# Mutating a nanobody against a Psychrobacter barstar-domain protein

The target is a Psychrobacter protein containing a barstar (barnase inhibitor) domain. The site is a mostly helical surface, edged by loops, where aspartates lie among aromatic and aliphatic side chains.

Target sequence: MSQAIYYINQNGINQNGTTLSDSIPEQAVNIPIGKVLDKENLLTSLAKACDFPSYFVHNWDSAWDCLTDSDVTHLQLSLTKTETINTKDFNVFKSIIEDAYKDFGKPQLWVIVSSEIVSSEDKD

Starting nanobody (VHH): QVQLVESGGALVQPGGSLRLSCAASGFTLSGYQMRWYRQAPGKEREWVATISRSSSNIAYEDSVKGRFTISRDDARNTVYLQMNSLKPEDTAVYYCAKLRYDAEIGGPKISWGQGTQVTVSS

Computed backbone of the complex, before any changes:
Amino acid sequence: MSQAIYYINQNGINQNGTTLSDSIPEQAVNIPIGKVLDKENLLTSLAKACDFPSYFVHNWDSAWDCLTDSDVTHLQLSLTKTETINTKDFNVFKSIIEDAYKDFGKPQLWVIVSSEIVSSEDKD
Amino acid sequence: QVQLVESGGALVQPGGSLRLSCAASGFTLSGYQMRWYRQAPGKEREWVATISRSSSNIAYEDSVKGRFTISRDDARNTVYLQMNSLKPEDTAVYYCAKLRYDAEIGGPKISWGQGTQVTVSS
């Protein structure tokens, strides 16, 4: 069953014949994020990655509008170099992806995590 | 005052056609994703069609695909629903809706119109 959001463990390459590069569609547009994942950084990077139109205003509701207007079908977000995650902001970001996918069947998001982030101390 | 006013609902025979209009006042329609919903007596309001802010993405509920067409005319501040091949099960009050994302509830906030009655009966 298709989902809006998939998680890929960077260190799980070749498990069940699946690798990070094999699991992520080649057309997936990268959302560049650095050491801090928060609202400002997510909105900036999403807008650039999806080439948001000029009506974009730097807030969540405008990002949702722009995403639902977008023709982008596949996104990827690497958290392997991320040190700080604002969980509230990340949850809003994910809900925007999920709502757009529910409406239009796109986009889908692949979130790339490292083994260090996915270790026993950082479970959801 | 922000308003959505639907019109064009009527009594029509099975197989007939209707065009519903939704006029917006007090705001600019071009800034919003718009939807049509419908509610039959004693039933929950159900989604019918969605059109994205720029009209670049459109989606329909399965039972109306190929029969209904949503469109918008931002210059006239109006959304339309063209309904063809109408069936008795299409009988409902039809509502247009304006959507904005609300981060506090984690989903779209819906502003409803007043509704227009469509009755399909021989």

Residues are numbered sequentially along each chain, not by an antibody scheme. At the start, the binder's CDR2 sits around target Asp69 and Phe104, CDR1 reaches target Trp64 and Asp103, and CDR3 covers the area around target Trp60 and Trp64. The structures and all effects on binding are computed, so treat them as plausible guesses rather than measurements.

## Ser52→Arg + Ala103→Ile

This pair gives a large predicted loss against the starting design. Binder Ser52 in CDR2 hydrogen-bonds to target Asp69, while Ala103 in CDR3 rests against target Trp60 and Val92. The variant cannot be placed reliably on the target. Arginine may be too long for the serine's spot, but either mutation could be responsible.

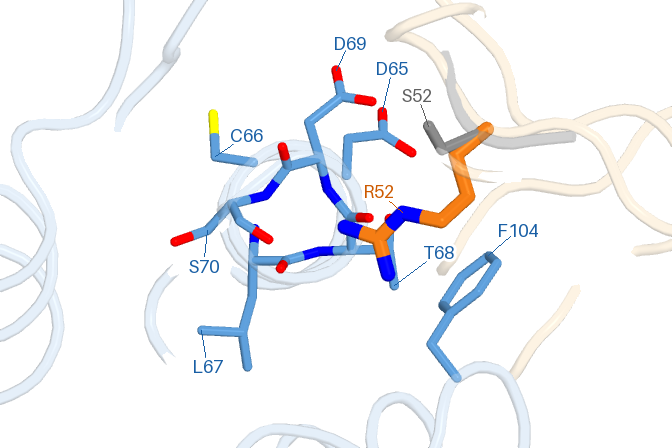
Ser52→Arg laid onto the earlier pose, with the old side chain gray, the new one orange, and target residues including Asp69 and Phe104 blue. Throughout, dashed lines are the polar contacts of just the one model drawn; the description keeps to bonds found in a majority of the models.

## Ile58→Thr

Ile58→Thr is predicted to be neutral, so the starting design remains the running best. Either side chain at this CDR2 position only grazes target Phe104, which probably explains the indifference. Elsewhere, binder Gln33 gains contacts with target Thr68 and Phe104, while binder Tyr101 loses target Val92.

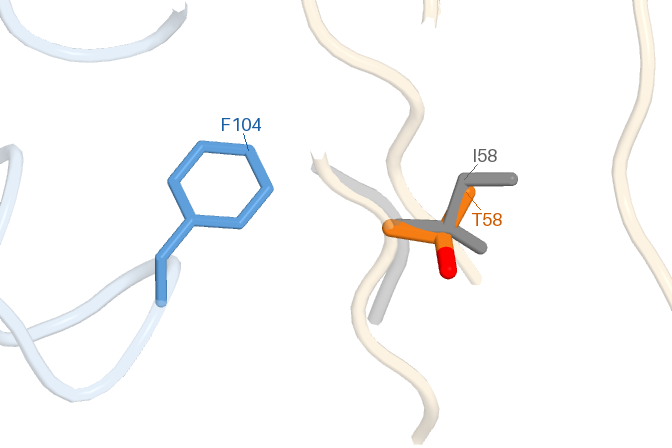
Ile58→Thr beside target Phe104.

## Arg100→Ser

With Arg100→Ser in CDR3, the design ranks far worse. The arginine forms salt bridges with target Asp61 and Asp65, whereas serine hardly reaches target Asp61 and Trp64. Binder Tyr101 also loses its packing against target Trp60. A new hydrogen bond from binder Ser56 to target Asp69 apparently cannot make up for the missing charge pairing.

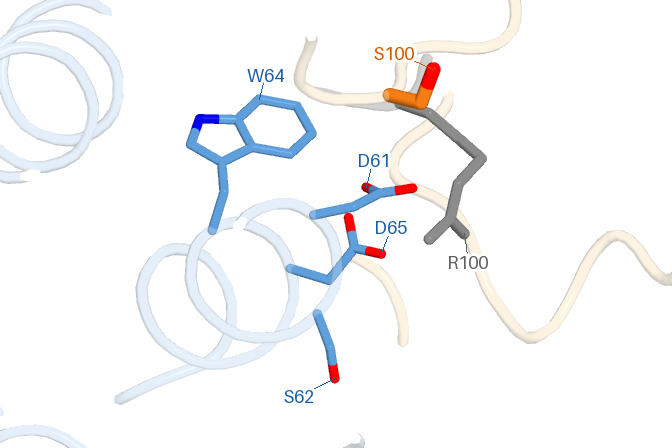
Arg100→Ser with target Asp61, Trp64 and Asp65.

## Tyr101→Trp

Tyr101→Trp is a predicted gain and becomes the running best. The CDR3 tyrosine lies against target Trp60, Trp64, Val92 and Ile96 and hydrogen-bonds to Ser95. Tryptophan keeps those hydrophobic partners and packs against Ser95 instead. It also hydrogen-bonds to target Asp99 and, through its backbone, to target Asp61, while binder Ser56 gains a hydrogen bond to target Asp69. The larger indole plausibly fills this patch better while offering an NH to its acidic rim.

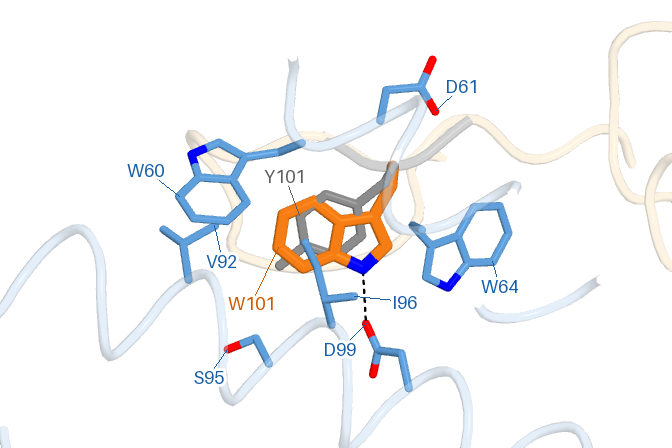
Tyr101→Trp among target Trp60, Trp64, Ile96 and Asp99.

## Arg53→Met + Gly106→Lys

This variant underperforms the running best in silico. In CDR2, methionine keeps Arg53's packing against target Tyr55 and Asp65 and its backbone hydrogen bond to Asp69. It adds packing with target Pro53, Cys66 and Asp69, but gives up the Asp65 salt bridge. In CDR3, Lys106 meets target Asn91, where glycine only skimmed Ser95 and Asp99. The lost salt bridge is a likely cost, though the lysine's share is unknown.

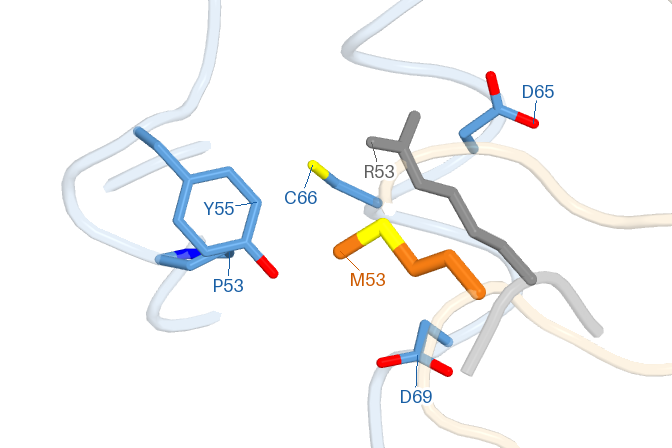
Arg53→Met with target Pro53, Tyr55, Asp65 and Asp69.

## Asn57→Tyr

Asn57→Tyr is predicted to destabilize the complex severely. This CDR2 asparagine hydrogen-bonds to the backbone of target Thr68 and Ser70 and to target Lys106, and it leans on Phe104. With tyrosine, no dependable binding mode emerges. A compact amide can donate and accept hydrogen bonds at close range, an arrangement a bulky phenol probably cannot copy.

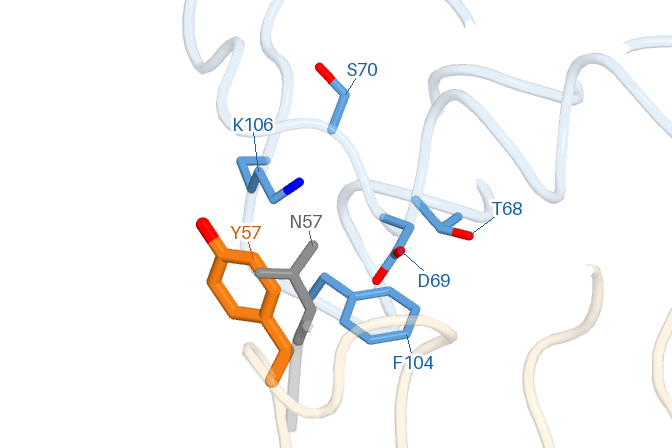
Asn57→Tyr near target Thr68, Ser70, Phe104 and Lys106.

## Arg35→Ala

Trimming binder Arg35 to alanine brings a large predicted loss. The salt bridge from CDR1 to target Asp103 disappears, and alanine finds no lasting partner. Binder Leu99 also loses contact with target Trp64, although binder Gln33 picks up target Phe104. The charge pair seems to anchor this side of the interface.

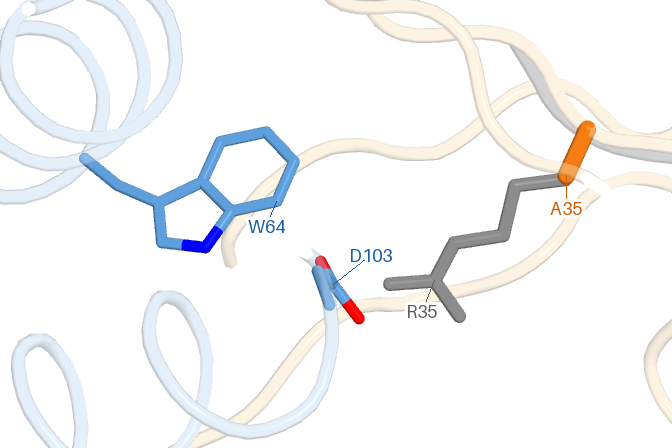
Arg35→Ala with target Trp64 and Asp103.

## Arg53→Tyr

Tyrosine at binder position 53 ranks far worse than the running best. It cannot form arginine's salt bridge with target Asp65, and the modelled complex is too uncertain to show any replacement contacts. Having target Tyr55 nearby does not appear to make this a good place for a ring.

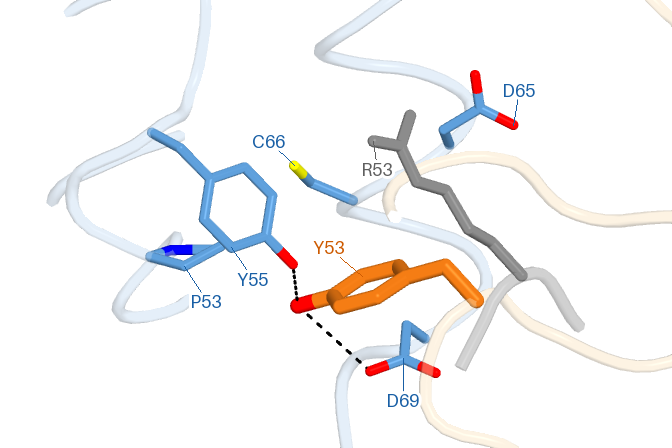
Arg53→Tyr near target Tyr55, Asp65 and Asp69.

## Gly31→Tyr + Ser52→Val

Together these mutations are predicted to be strongly deleterious. Gly31 in CDR1 only brushes target Asp65, while binder Ser52 hydrogen-bonds to target Asp69 and fits against Phe104. The variant has no trustworthy placement. Valine removes the hydroxyl, as arginine did earlier, but both came with a second mutation, so the case for serine is only suggestive.

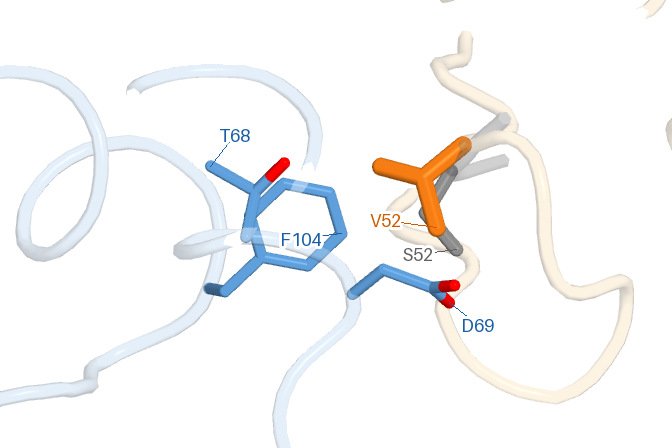
Ser52→Val with target Thr68, Asp69 and Phe104.

## Arg53→Phe

Arg53→Phe underperforms by a wide margin in silico. The binder's position becomes uncertain, just as with tyrosine, so the tyrosine hydroxyl is unlikely to have been the problem. Methionine, tyrosine and phenylalanine all lack the charge that pairs with target Asp65, and rigid rings may also fit poorly.

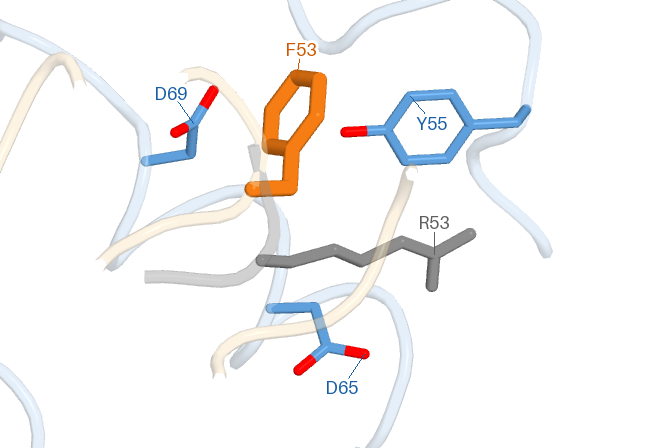
Arg53→Phe beside target Tyr55, Asp65 and Asp69.

## Asn57→His

Histidine at binder position 57 is a large predicted loss. No convincing complex remains in which to trace asparagine's former bonds to target Thr68, Ser70 and Lys106. Histidine can also donate and accept hydrogen bonds, which suggests that geometry matters here as well as polarity.

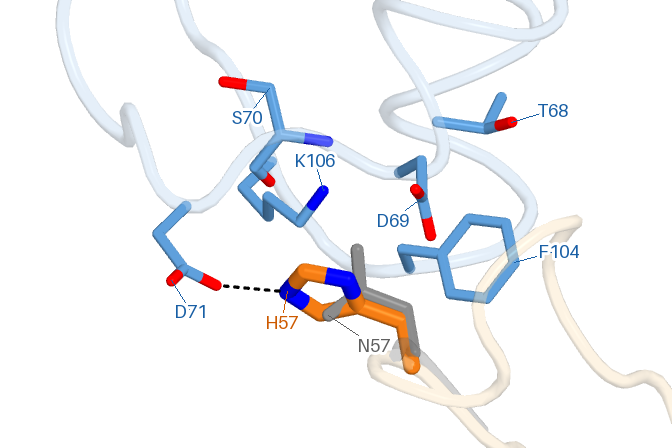
Asn57→His with target Thr68, Ser70, Asp71 and Lys106.

## Asn57→Met

The Asn57→Met variant ranks far worse, and its docking is again unresolved. Methionine is flexible and could in principle lie against target Phe104, but it cannot reproduce the amide's hydrogen bonds. Losing that network would account for all three replacements.

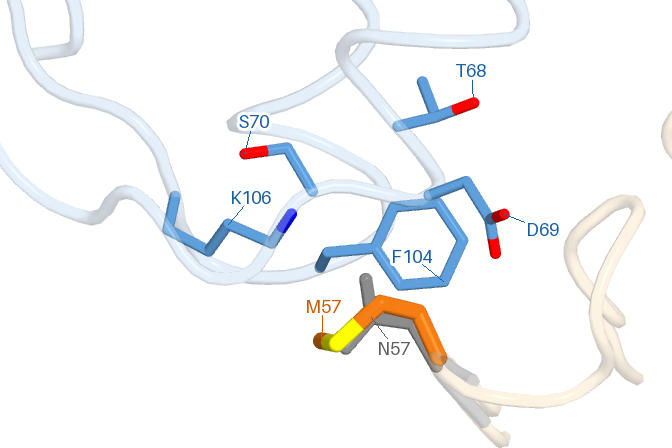
Asn57→Met near target Thr68, Ser70, Phe104 and Lys106.

## Ser55→Gly

Ser55→Gly in CDR2 is predicted to be beneficial and joins Trp101 in the running best. The contacts do not explain why: both residues make only glancing contact with target Asp69, and binder Ser56 loses its added hydrogen bond to that aspartate. Glycine may let the loop turn more comfortably, but that is conjecture.

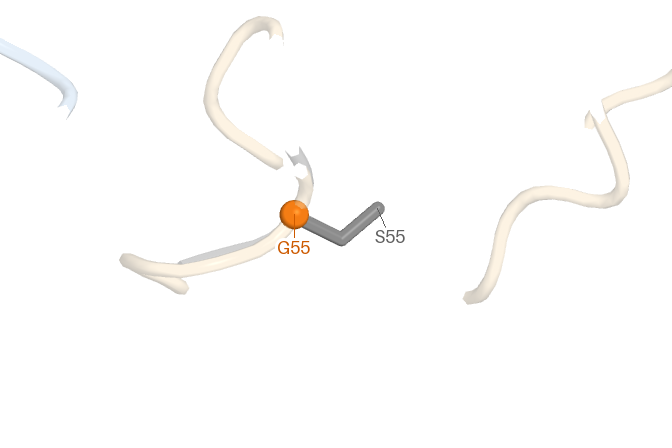
Ser55→Gly, with no target residue close enough to be drawn.

## Arg35→Gly + Gly55→Arg

This combination is predicted to destabilize the complex greatly. It removes the binder's salt bridge to target Asp103 and replaces the newly adopted glycine near target Asp69, leaving no credible bound arrangement. Given the alanine result, losing Arg35 could be enough, so Arg55 cannot be judged separately.

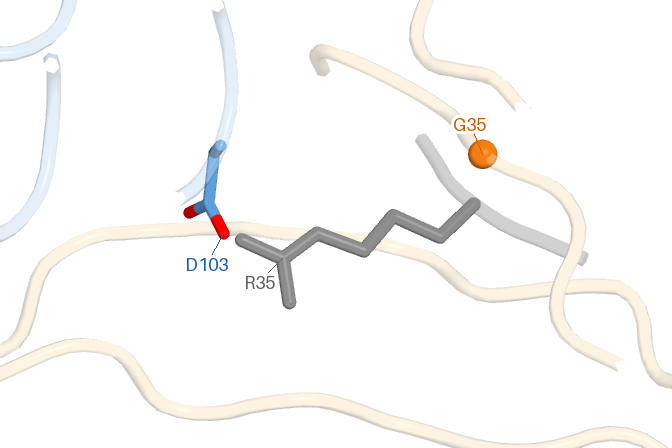
Arg35→Gly with target Asp103.

## Arg35→Tyr + Arg53→Lys

Replacing both binder arginines gives a large predicted loss. They had paired with target Asp103 and Asp65, respectively, and the variant cannot be positioned with any certainty. Lysine keeps the positive charge, but with Arg35 also gone, we cannot tell whether it would serve at position 53.

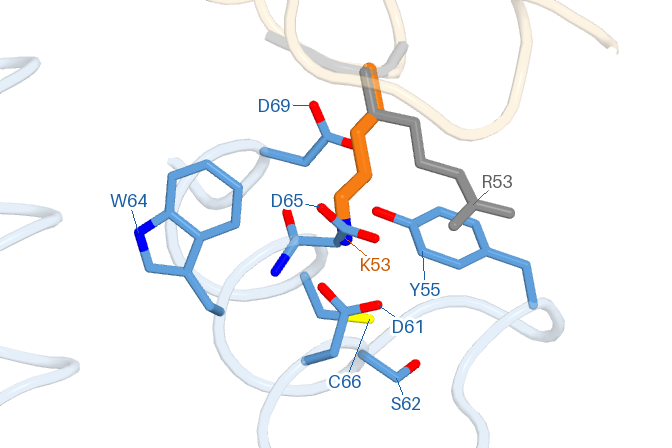
Arg53→Lys laid onto the earlier pose, near target Tyr55, Asp65 and Asp69.

## Ser56→Arg + Leu99→Lys

This variant outperforms the running best in silico, and both mutations are kept. In CDR2, Arg56 preserves serine's hydrogen bond to the backbone of target Asp69 and adds packing against Asp71. In CDR3, Lys99 lies on target Trp64 as leucine did, while adding salt bridges to target Asp99 and Asp103. Lysine seems well suited, with a hydrocarbon stem for the ring and a charged tip for the acids, though neither mutation is tested alone.

Nearby, binder Arg53 loses its backbone hydrogen bond to target Asp69. Binder Trp101 trades its backbone bond to target Asp61 for packing and loses contact with target Val92.

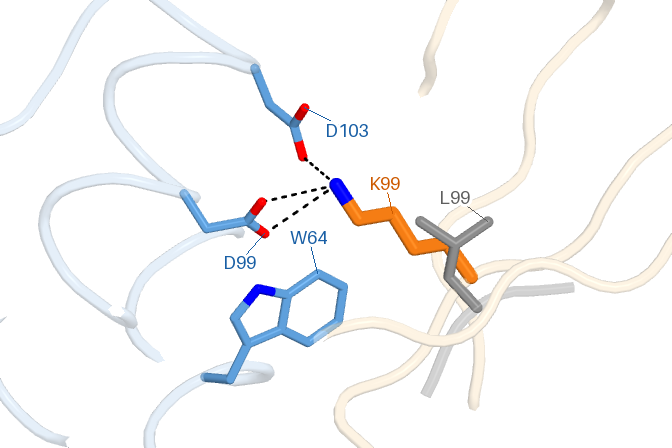
Leu99→Lys with target Trp64, Asp99 and Asp103.

## Ser55→Gly + Ser56→Arg + Leu99→Lys + Tyr101→Trp

The overall best design carries these four mutations. It ranks far better than the start, and its interface is predicted with confidence.

Final sequence: QVQLVESGGALVQPGGSLRLSCAASGFTLSGYQMRWYRQAPGKEREWVATISRSGRNIAYEDSVKGRFTISRDDARNTVYLQMNSLKPEDTAVYYCAKKRWDAEIGGPKISWGQGTQVTVSS

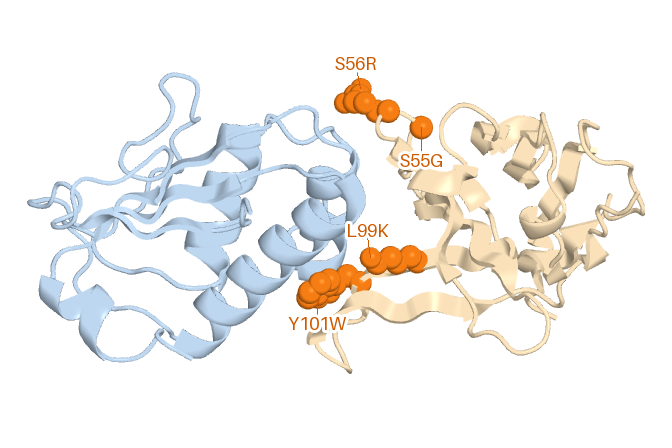
The whole final complex, with the target pale blue, the binder pale orange and the side chains that differ from the start as orange spheres.

## What this target wants from a binder

The predictions favor positive charges placed to meet the target's aspartates: binder Arg35 for Asp103, and binder Arg53 and Arg100 for Asp65. Binder Lys99 and Arg56 are favored as a pair. At binder position 101, tryptophan is preferred to tyrosine for covering target Trp60, Trp64 and Ile96.

In CDR2, the predictions favor asparagine at 57 for its hydrogen bonds, glycine at 55, and probably serine at 52 beside target Asp69. Position 58 tolerates threonine. They argue against removing the salt-bridging arginines, putting aromatic rings at binder position 53, or exchanging Asn57 for a larger side chain, even a polar one.